Designing a nanobody against a HicA family toxin

The target is a bacterial type II toxin-antitoxin system HicA family toxin: MKIKEFIRRLKRAGVTFVAHRSGSSHHMAYRGQRKTPVPVHEGQDYDDQFLREICKHLGLDPREIVP

The starting nanobody, numbered sequentially along its chain: QVQLVESGGGLVQAGGSLRLSCAVSGRTYSIFLSGWFRQAPGKEREFVATIDYGGTSALYADSVKGRFTISRDTAKNMVFLQMNSLKIEDTALYYCAVMLLGSYGDERSPNSYAYWGQGTQVTVSS

Predicted complex (target, then binder):
Amino acid sequence: MKIKEFIRRLKRAGVTFVAHRSGSSHHMAYRGQRKTPVPVHEGQDYDDQFLREICKHLGLDPREIVP
Amino acid sequence: QVQLVESGGGLVQAGGSLRLSCAVSGRTYSIFLSGWFRQAPGKEREFVATIDYGGTSALYADSVKGRFTISRDTAKNMVFLQMNSLKIEDTALYYCAVMLLGSYGDERSPNSYAYWGQGTQVTVSS
Repeated sequence: MKIKEFIRRLKRAGVTFVAHRSGSSHHMAYRGQRKTPVPVHEGQDYDDQFLREICKHLGLDPREIVP
Repeated sequence: QVQLVESGGGLVQAGGSLRLSCAVSGRTYSIFLSGWFRQAPGKEREFVATIDYGGTSALYADSVKGRFTISRDTAKNMVFLQMNSLKIEDTALYYCAVMLLGSYGDERSPNSYAYWGQGTQVTVSS
């Protein structure tokens, strides 16, 4: 899945994003008290298992975001 | 659980080149960043380079920019450090390390990395 589409689905599920710092390859994603880094650089598909791990760290059902 | 095994260290003359390898095994899909650190005798462990899961974004210490290149082979779960134009001050024990999604922190800080290899020695002679 393209990282932009993944981020869009997370935002629809109530996830908010904050830029980590200048020059960083990722943003911080938050959902309630949960947080995880999310890569923001495009150009290739990310492995679905990796994206599903991000969902788990945010307390989301991976099957609903990355079917 | 993630296991890391470094290889490729050795003795090399100043101006020479060396390629380090890191074999990564275990729960590799939980890895967010893969990086290289080094420690010279009597000094603290210092950041060298890190690369993201997709292999598209790398970060380098200022002291190695333009000389070292980090890369990865995701299919083989390998991380590499190509070291060119080596200097005597590059002499150190080089560690491969990984940052997990669940233990996020500063990309340059050793404390943010959960699993470490045993290190491979690089010695640069004049």

All structures and binding effects here are computed rather than measured, and may be mistaken.

1. How does the nanobody fare with F32Y/Y104L? Prediction: It comes out far behind. The binder's Phe32, in CDR1, rests against target His26, Pro37 and Pro39. Its Tyr104, in CDR3, lies against target His20, Met28 and Pro37 and hydrogen-bonds to His26. The variant adds a hydroxyl at one site and removes an aromatic ring at the other, but it cannot be placed reliably, and neither swap can be singled out.

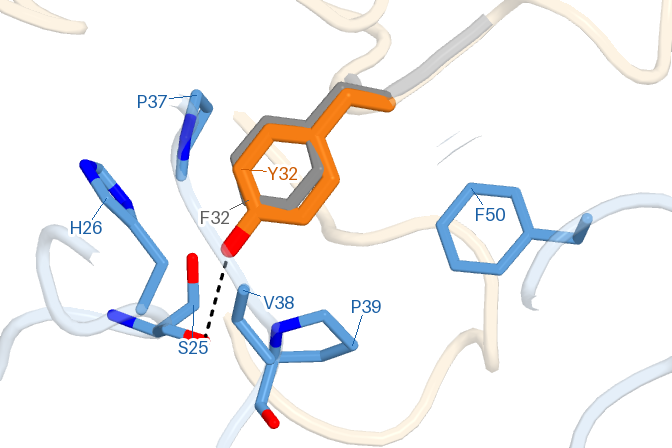
F32Y near target His26, Pro37 and Pro39, with the old side chain in gray, the new one in orange and target residues in blue. The close-ups each come from a single predicted structure, whose polar contacts are dashed; only those that persist from model to model count as bonds in the text.

2. What does L33P do in CDR1? Prediction: It is expected to weaken binding. The binder's Leu33 makes no consistent contact with the target, yet the proline variant has no dependable binding position. Proline restricts the backbone and lacks an amide hydrogen, so it may distort the support for neighboring Phe32.

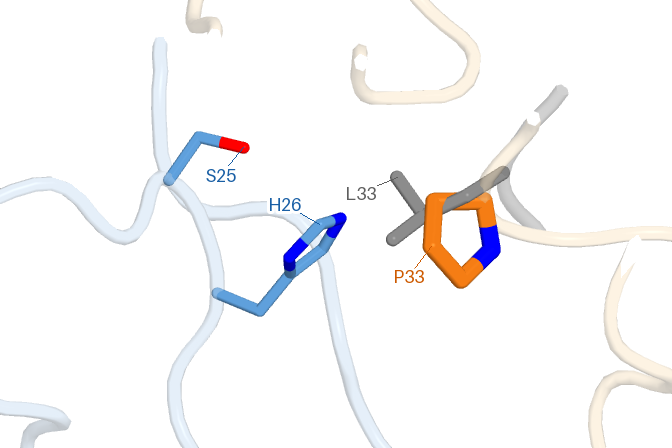
L33P beside target Ser25 and His26.

3. What is the effect of I31V, also in CDR1? Prediction: The swap is neutral in the model. Isoleucine and valine alike only graze target Phe50, so trimming a carbon probably costs little. The starting sequence remains the working design.

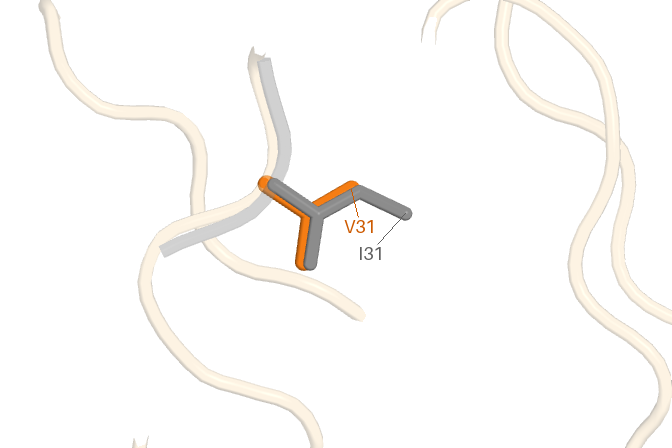
I31V, with no target residue close enough to be drawn.

4. How does F32L/Y53R compare with the working design? Prediction: The modelled interface improves. The binder's Leu32 keeps phenylalanine's contacts with target His26, Pro37 and Pro39 and also reaches Phe50. In CDR2, Arg53 lies against target Tyr46 and Phe50 as tyrosine did, but turns a hydrogen bond to Asp47 into a salt bridge. Binder Asp52 also gains a hydrogen bond to target Tyr46. Both swaps enter the working design.

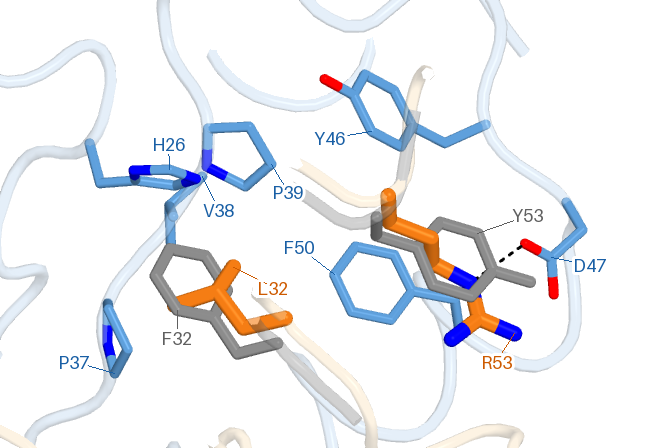
F32L/Y53R with target His26, Pro37, Pro39, Tyr46, Asp47 and Phe50.

5. What happens with the reversal R53Y, leaving Leu32 in place? Prediction: The variant underperforms in silico. No trustworthy arrangement of the complex emerges, so tyrosine's contacts cannot be read. The comparison does isolate the binder's Arg53 as useful alongside Leu32, probably because its positive charge complements target Asp47 while its long stem covers the nearby aromatic rings.

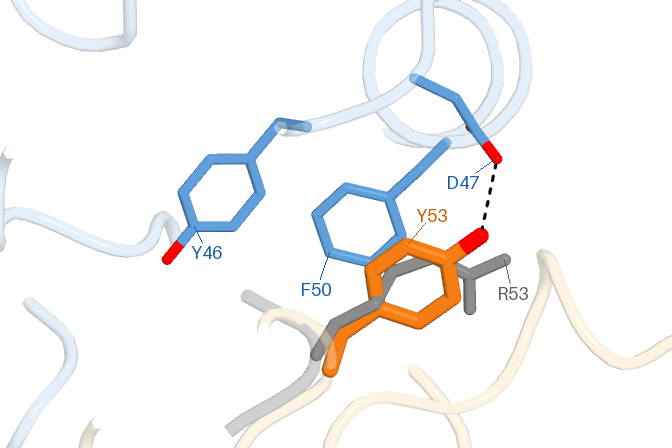
R53Y beside target Tyr46, Asp47 and Phe50.

6. What follows from G54K in CDR2? Prediction: It is predicted to strengthen binding. The binder's Gly54 only brushes target Gln44 and Tyr46, whereas lysine lies along Tyr46 and hydrogen-bonds to the backbone of Asp45. A long chain with a polar tip seems to suit this target loop. In CDR3, Met99 gains contact with target His26 and Pro37 and the Gly102 backbone bonds to target Thr36, although Leu101 leaves target His57. Lys54 joins the working design.

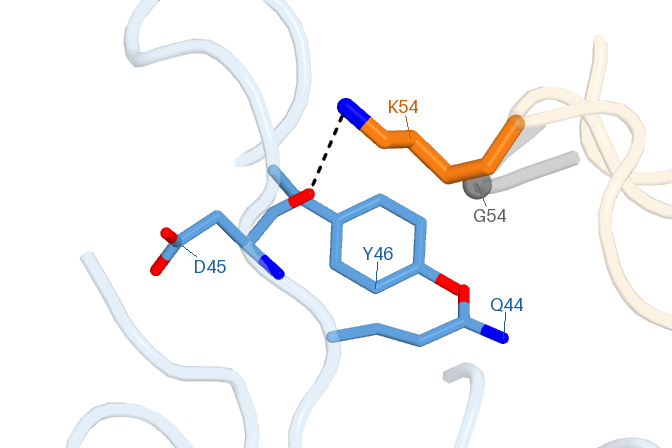
G54K next to target Gln44, Asp45 and Tyr46.

7. Where does K54W/S57L, both in CDR2, stand? Prediction: It falls behind the working design. The binder's Trp54 spreads over target Pro39, Gln44, Tyr46 and Phe50 but gives up the bond to the Asp45 backbone. Leu57 touches target Ser25 and loses serine's hydrogen bond to His41. Binder Glu107 also loses its salt bridge with target Arg21. The added nonpolar contact apparently fails to repay these polar losses, though either swap could be responsible.

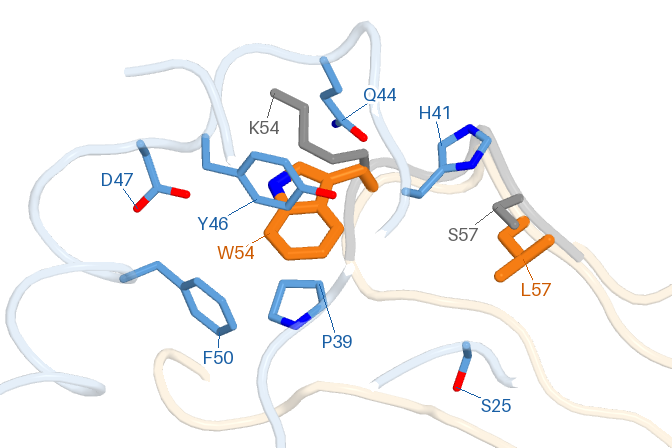
K54W/S57L among target Ser25, Pro39, His41, Gln44, Tyr46 and Phe50.

8. What does S30Q do in CDR1? Prediction: The modelled outcome is about level. The binder's Ser30 skims target Glu53, and the longer glutamine skims His57 as well without engaging either firmly. The position seems peripheral, and the working design keeps serine.

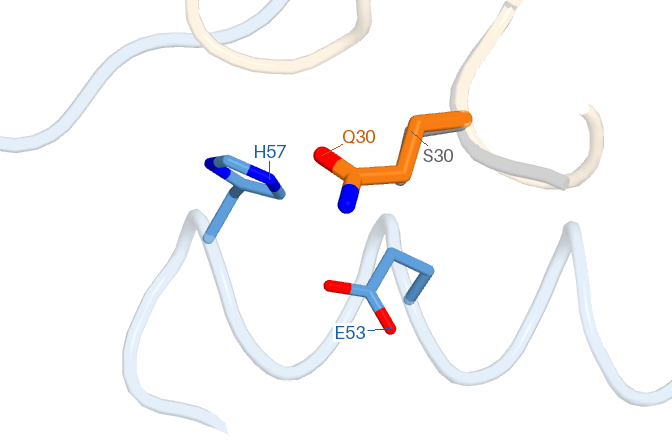
S30Q near target Glu53 and His57.

9. How does L101F in CDR3 fare? Prediction: The swap is predicted to be strongly deleterious. The binder's Leu101 nestles against Phe50, Glu53 and Ile54 on a target helix. With phenylalanine, the model finds no convincing fit. Both side chains are hydrophobic, so the likely problem is the size and shape of the rigid ring.

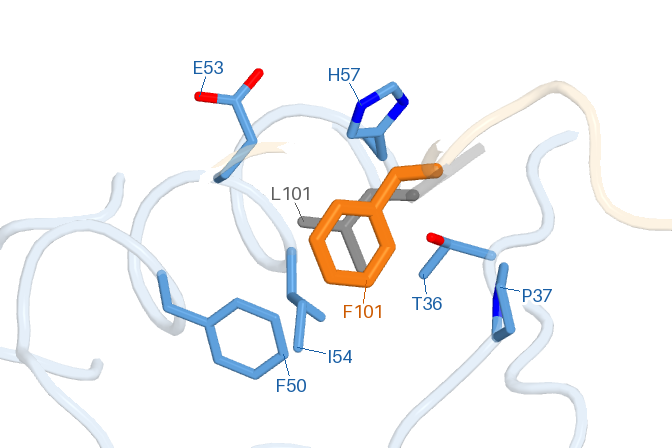
L101F with target Phe50, Glu53, Ile54 and His57.

10. What is the result of I31N/G105S? Prediction: The modelled interface deteriorates sharply. The binder's Asn31 grazes target Phe50 just as isoleucine did. In CDR3, the Gly105 backbone hydrogen-bonds to target His20 and His26, whereas serine holds no lasting contact. Binder Leu32 also loses target Pro39, and Ser57 its bond to target His41. The contacts point toward position 105, but an effect of Asn31 on CDR1 cannot be excluded.

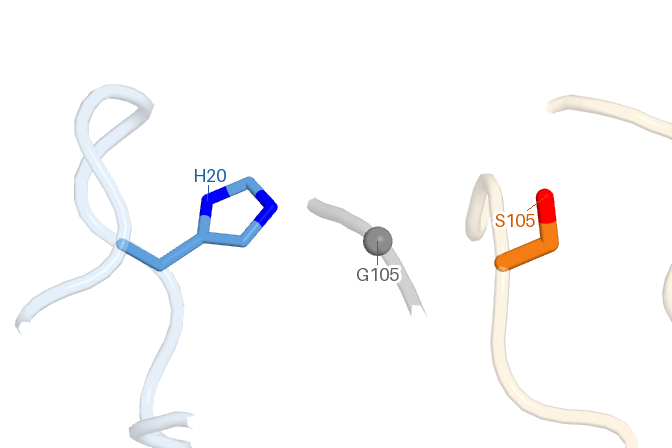
G105S beside target His20.

11. How does K54A/E107L compare? Prediction: It underperforms by a wide margin in silico. The binder's Ala54 touches target Gln44 and Tyr46 but lacks lysine's bond to the Asp45 backbone. In CDR3, Glu107 forms a salt bridge with target Arg21 and a hydrogen bond to the Ser25 backbone, and leucine can supply neither. The nanobody shifts on the target. Each swap removes a polar anchor, so their shares of the loss are unclear.

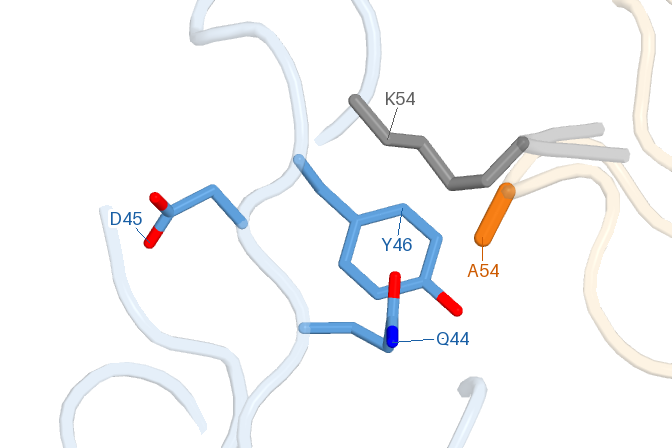
K54A near target Gln44, Asp45 and Tyr46.

12. What does S30R/L32V do in CDR1? Prediction: It is expected to weaken binding greatly. The binder's Arg30 only skims target Glu53 and His57, with no salt bridge. Val32 keeps target Pro37 but loses leucine's contacts with His26 and Pro39. Farther away, binder Gly105 lets go of target His26, and Glu107 of target Arg21 and Ser25. Valine may be too short for this surface, although the swaps are not tested separately.

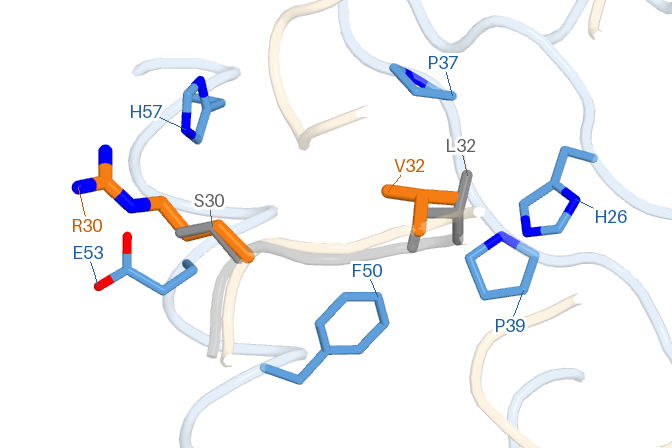
S30R/L32V with target His26, Pro37, Pro39, Glu53 and His57.

13. What happens with E107N alone? Prediction: The variant comes out far behind. Asparagine is polar but shorter than glutamate and uncharged, and it keeps neither the salt bridge with target Arg21 nor the bond to the Ser25 backbone. The nanobody changes position, its Leu32 losing target Pro39 and its Ser57 the bond to target His41. Glutamate's charge and reach appear to steady the wider interface.

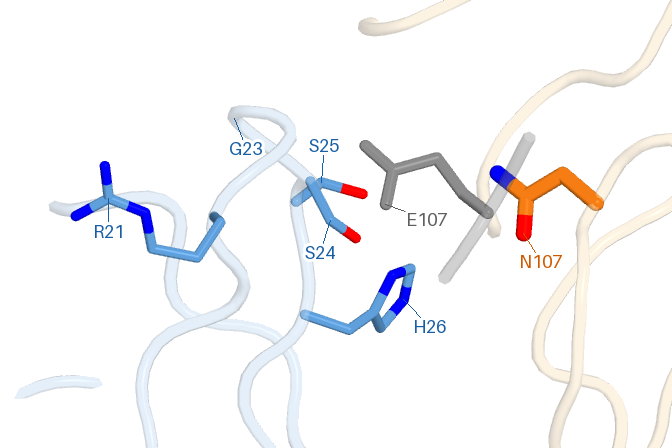
E107N beside target Arg21, Ser24, Ser25 and His26.

14. What is the effect of G105E alone? Prediction: It is strongly deleterious in the model. The binder's Glu105 retains the backbone bond to target His20 but loses the one to His26. Binder Met99 also parts from target His26 and Pro37. Together with the serine variant, this suggests that CDR3 needs glycine's small size or backbone freedom here.

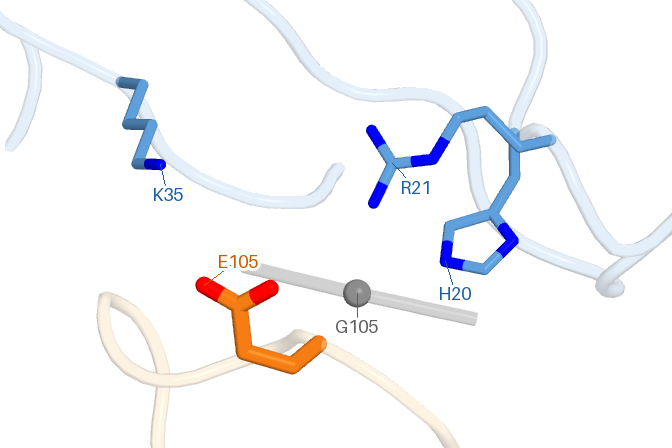
G105E near target His20, Arg21 and Lys35.

15. How does R108K in CDR3 fare? Prediction: Modelled binding is essentially unchanged. The binder's Arg108 touches target Arg21, bringing like charges together. Lysine loses the direct contact but leaves a positive charge nearby, so any repulsion probably persists. The working design keeps arginine.

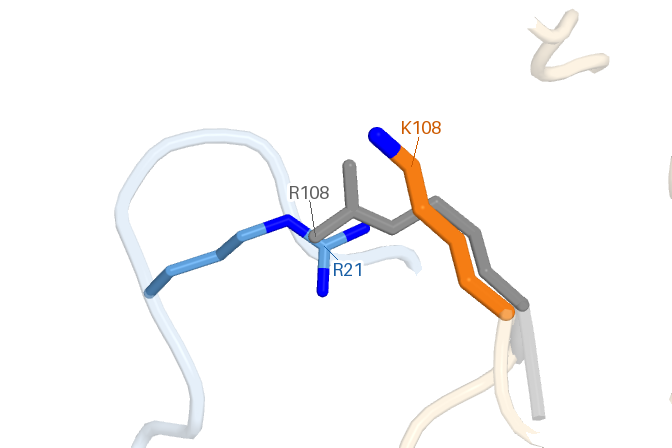
R108K next to target Arg21.

16. Where does T56I/Y104E stand? Prediction: It outperforms the working design in silico. In CDR2, Ile56 trades threonine's hydrogen bond to target Gln44 for close contact with His41 and Gln44. The binder's Tyr104, by now lying against target His20, Met28 and Lys35, gives way to a glutamate that forms a salt bridge with Lys35. Binder Leu101 regains target His57, while Met99 loses target His26 and Pro37, and Asp106 a salt bridge with target Arg21. Charge pairing and closer packing may both help, but neither is isolated. Both swaps are kept.

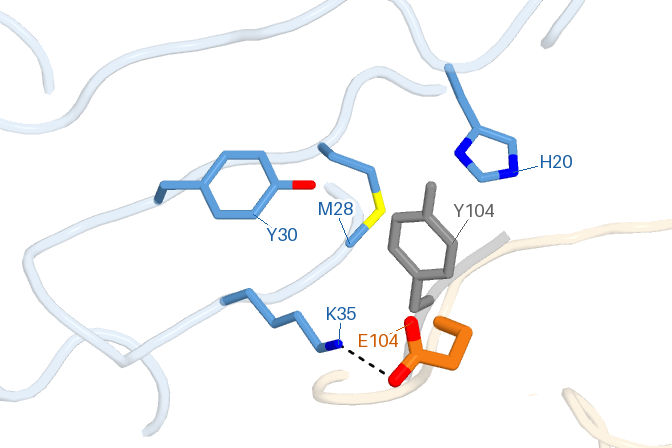
Y104E with target His20, Met28 and Lys35.

The best design overall carries F32L/Y53R/G54K/T56I/Y104E and comes out far ahead of the start in the prediction, with moderate confidence in its modelled interface: QVQLVESGGGLVQAGGSLRLSCAVSGRTYSILLSGWFRQAPGKEREFVATIDRKGISALYADSVKGRFTISRDTAKNMVFLQMNSLKIEDTALYYCAVMLLGSEGDERSPNSYAYWGQGTQVTVSS

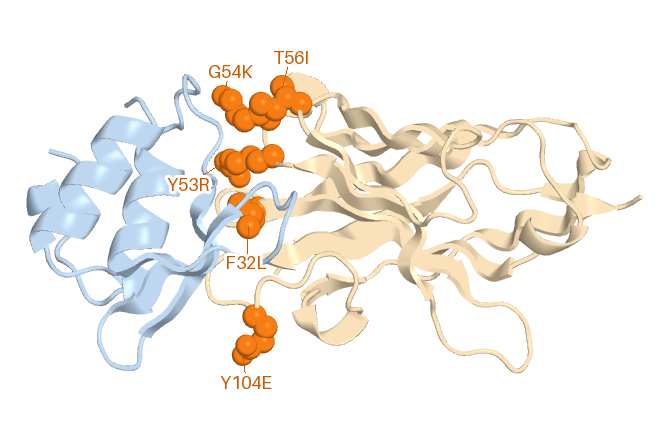
The whole final complex, with the target in pale blue, the binder in pale orange and side chains that differ from the start as orange spheres.

The predictions favor well-fitted nonpolar side chains at the center of this interface. Binder Leu101 meets the target helix at Phe50, Glu53, Ile54 and His57, and Leu32 covers the strand residues His26, Pro37 and Pro39. The unchanged Tyr29 also rests on target Gln49 and Glu53.

Around that center, they favor long, charged side chains: binder Arg53 opposite target Asp47, and Lys54 reaching target Tyr46 and the Asp45 backbone. Binder Glu104, opposite target Lys35, and Ile56, against target His41 and Gln44, are supported only as a pair. In CDR3, the models prefer Gly105 for its backbone bonds to target His20 and His26. They also prefer Glu107, which pairs with target Arg21 in earlier models but bonds to Ser24 and touches His26 in the final one.

The predictions argue against proline at binder position 33, a return to tyrosine at 53, phenylalanine at 101, a side chain at 105 and loss of the glutamate at 107. Conservative swaps at 30, 31 and 108 make little predicted difference.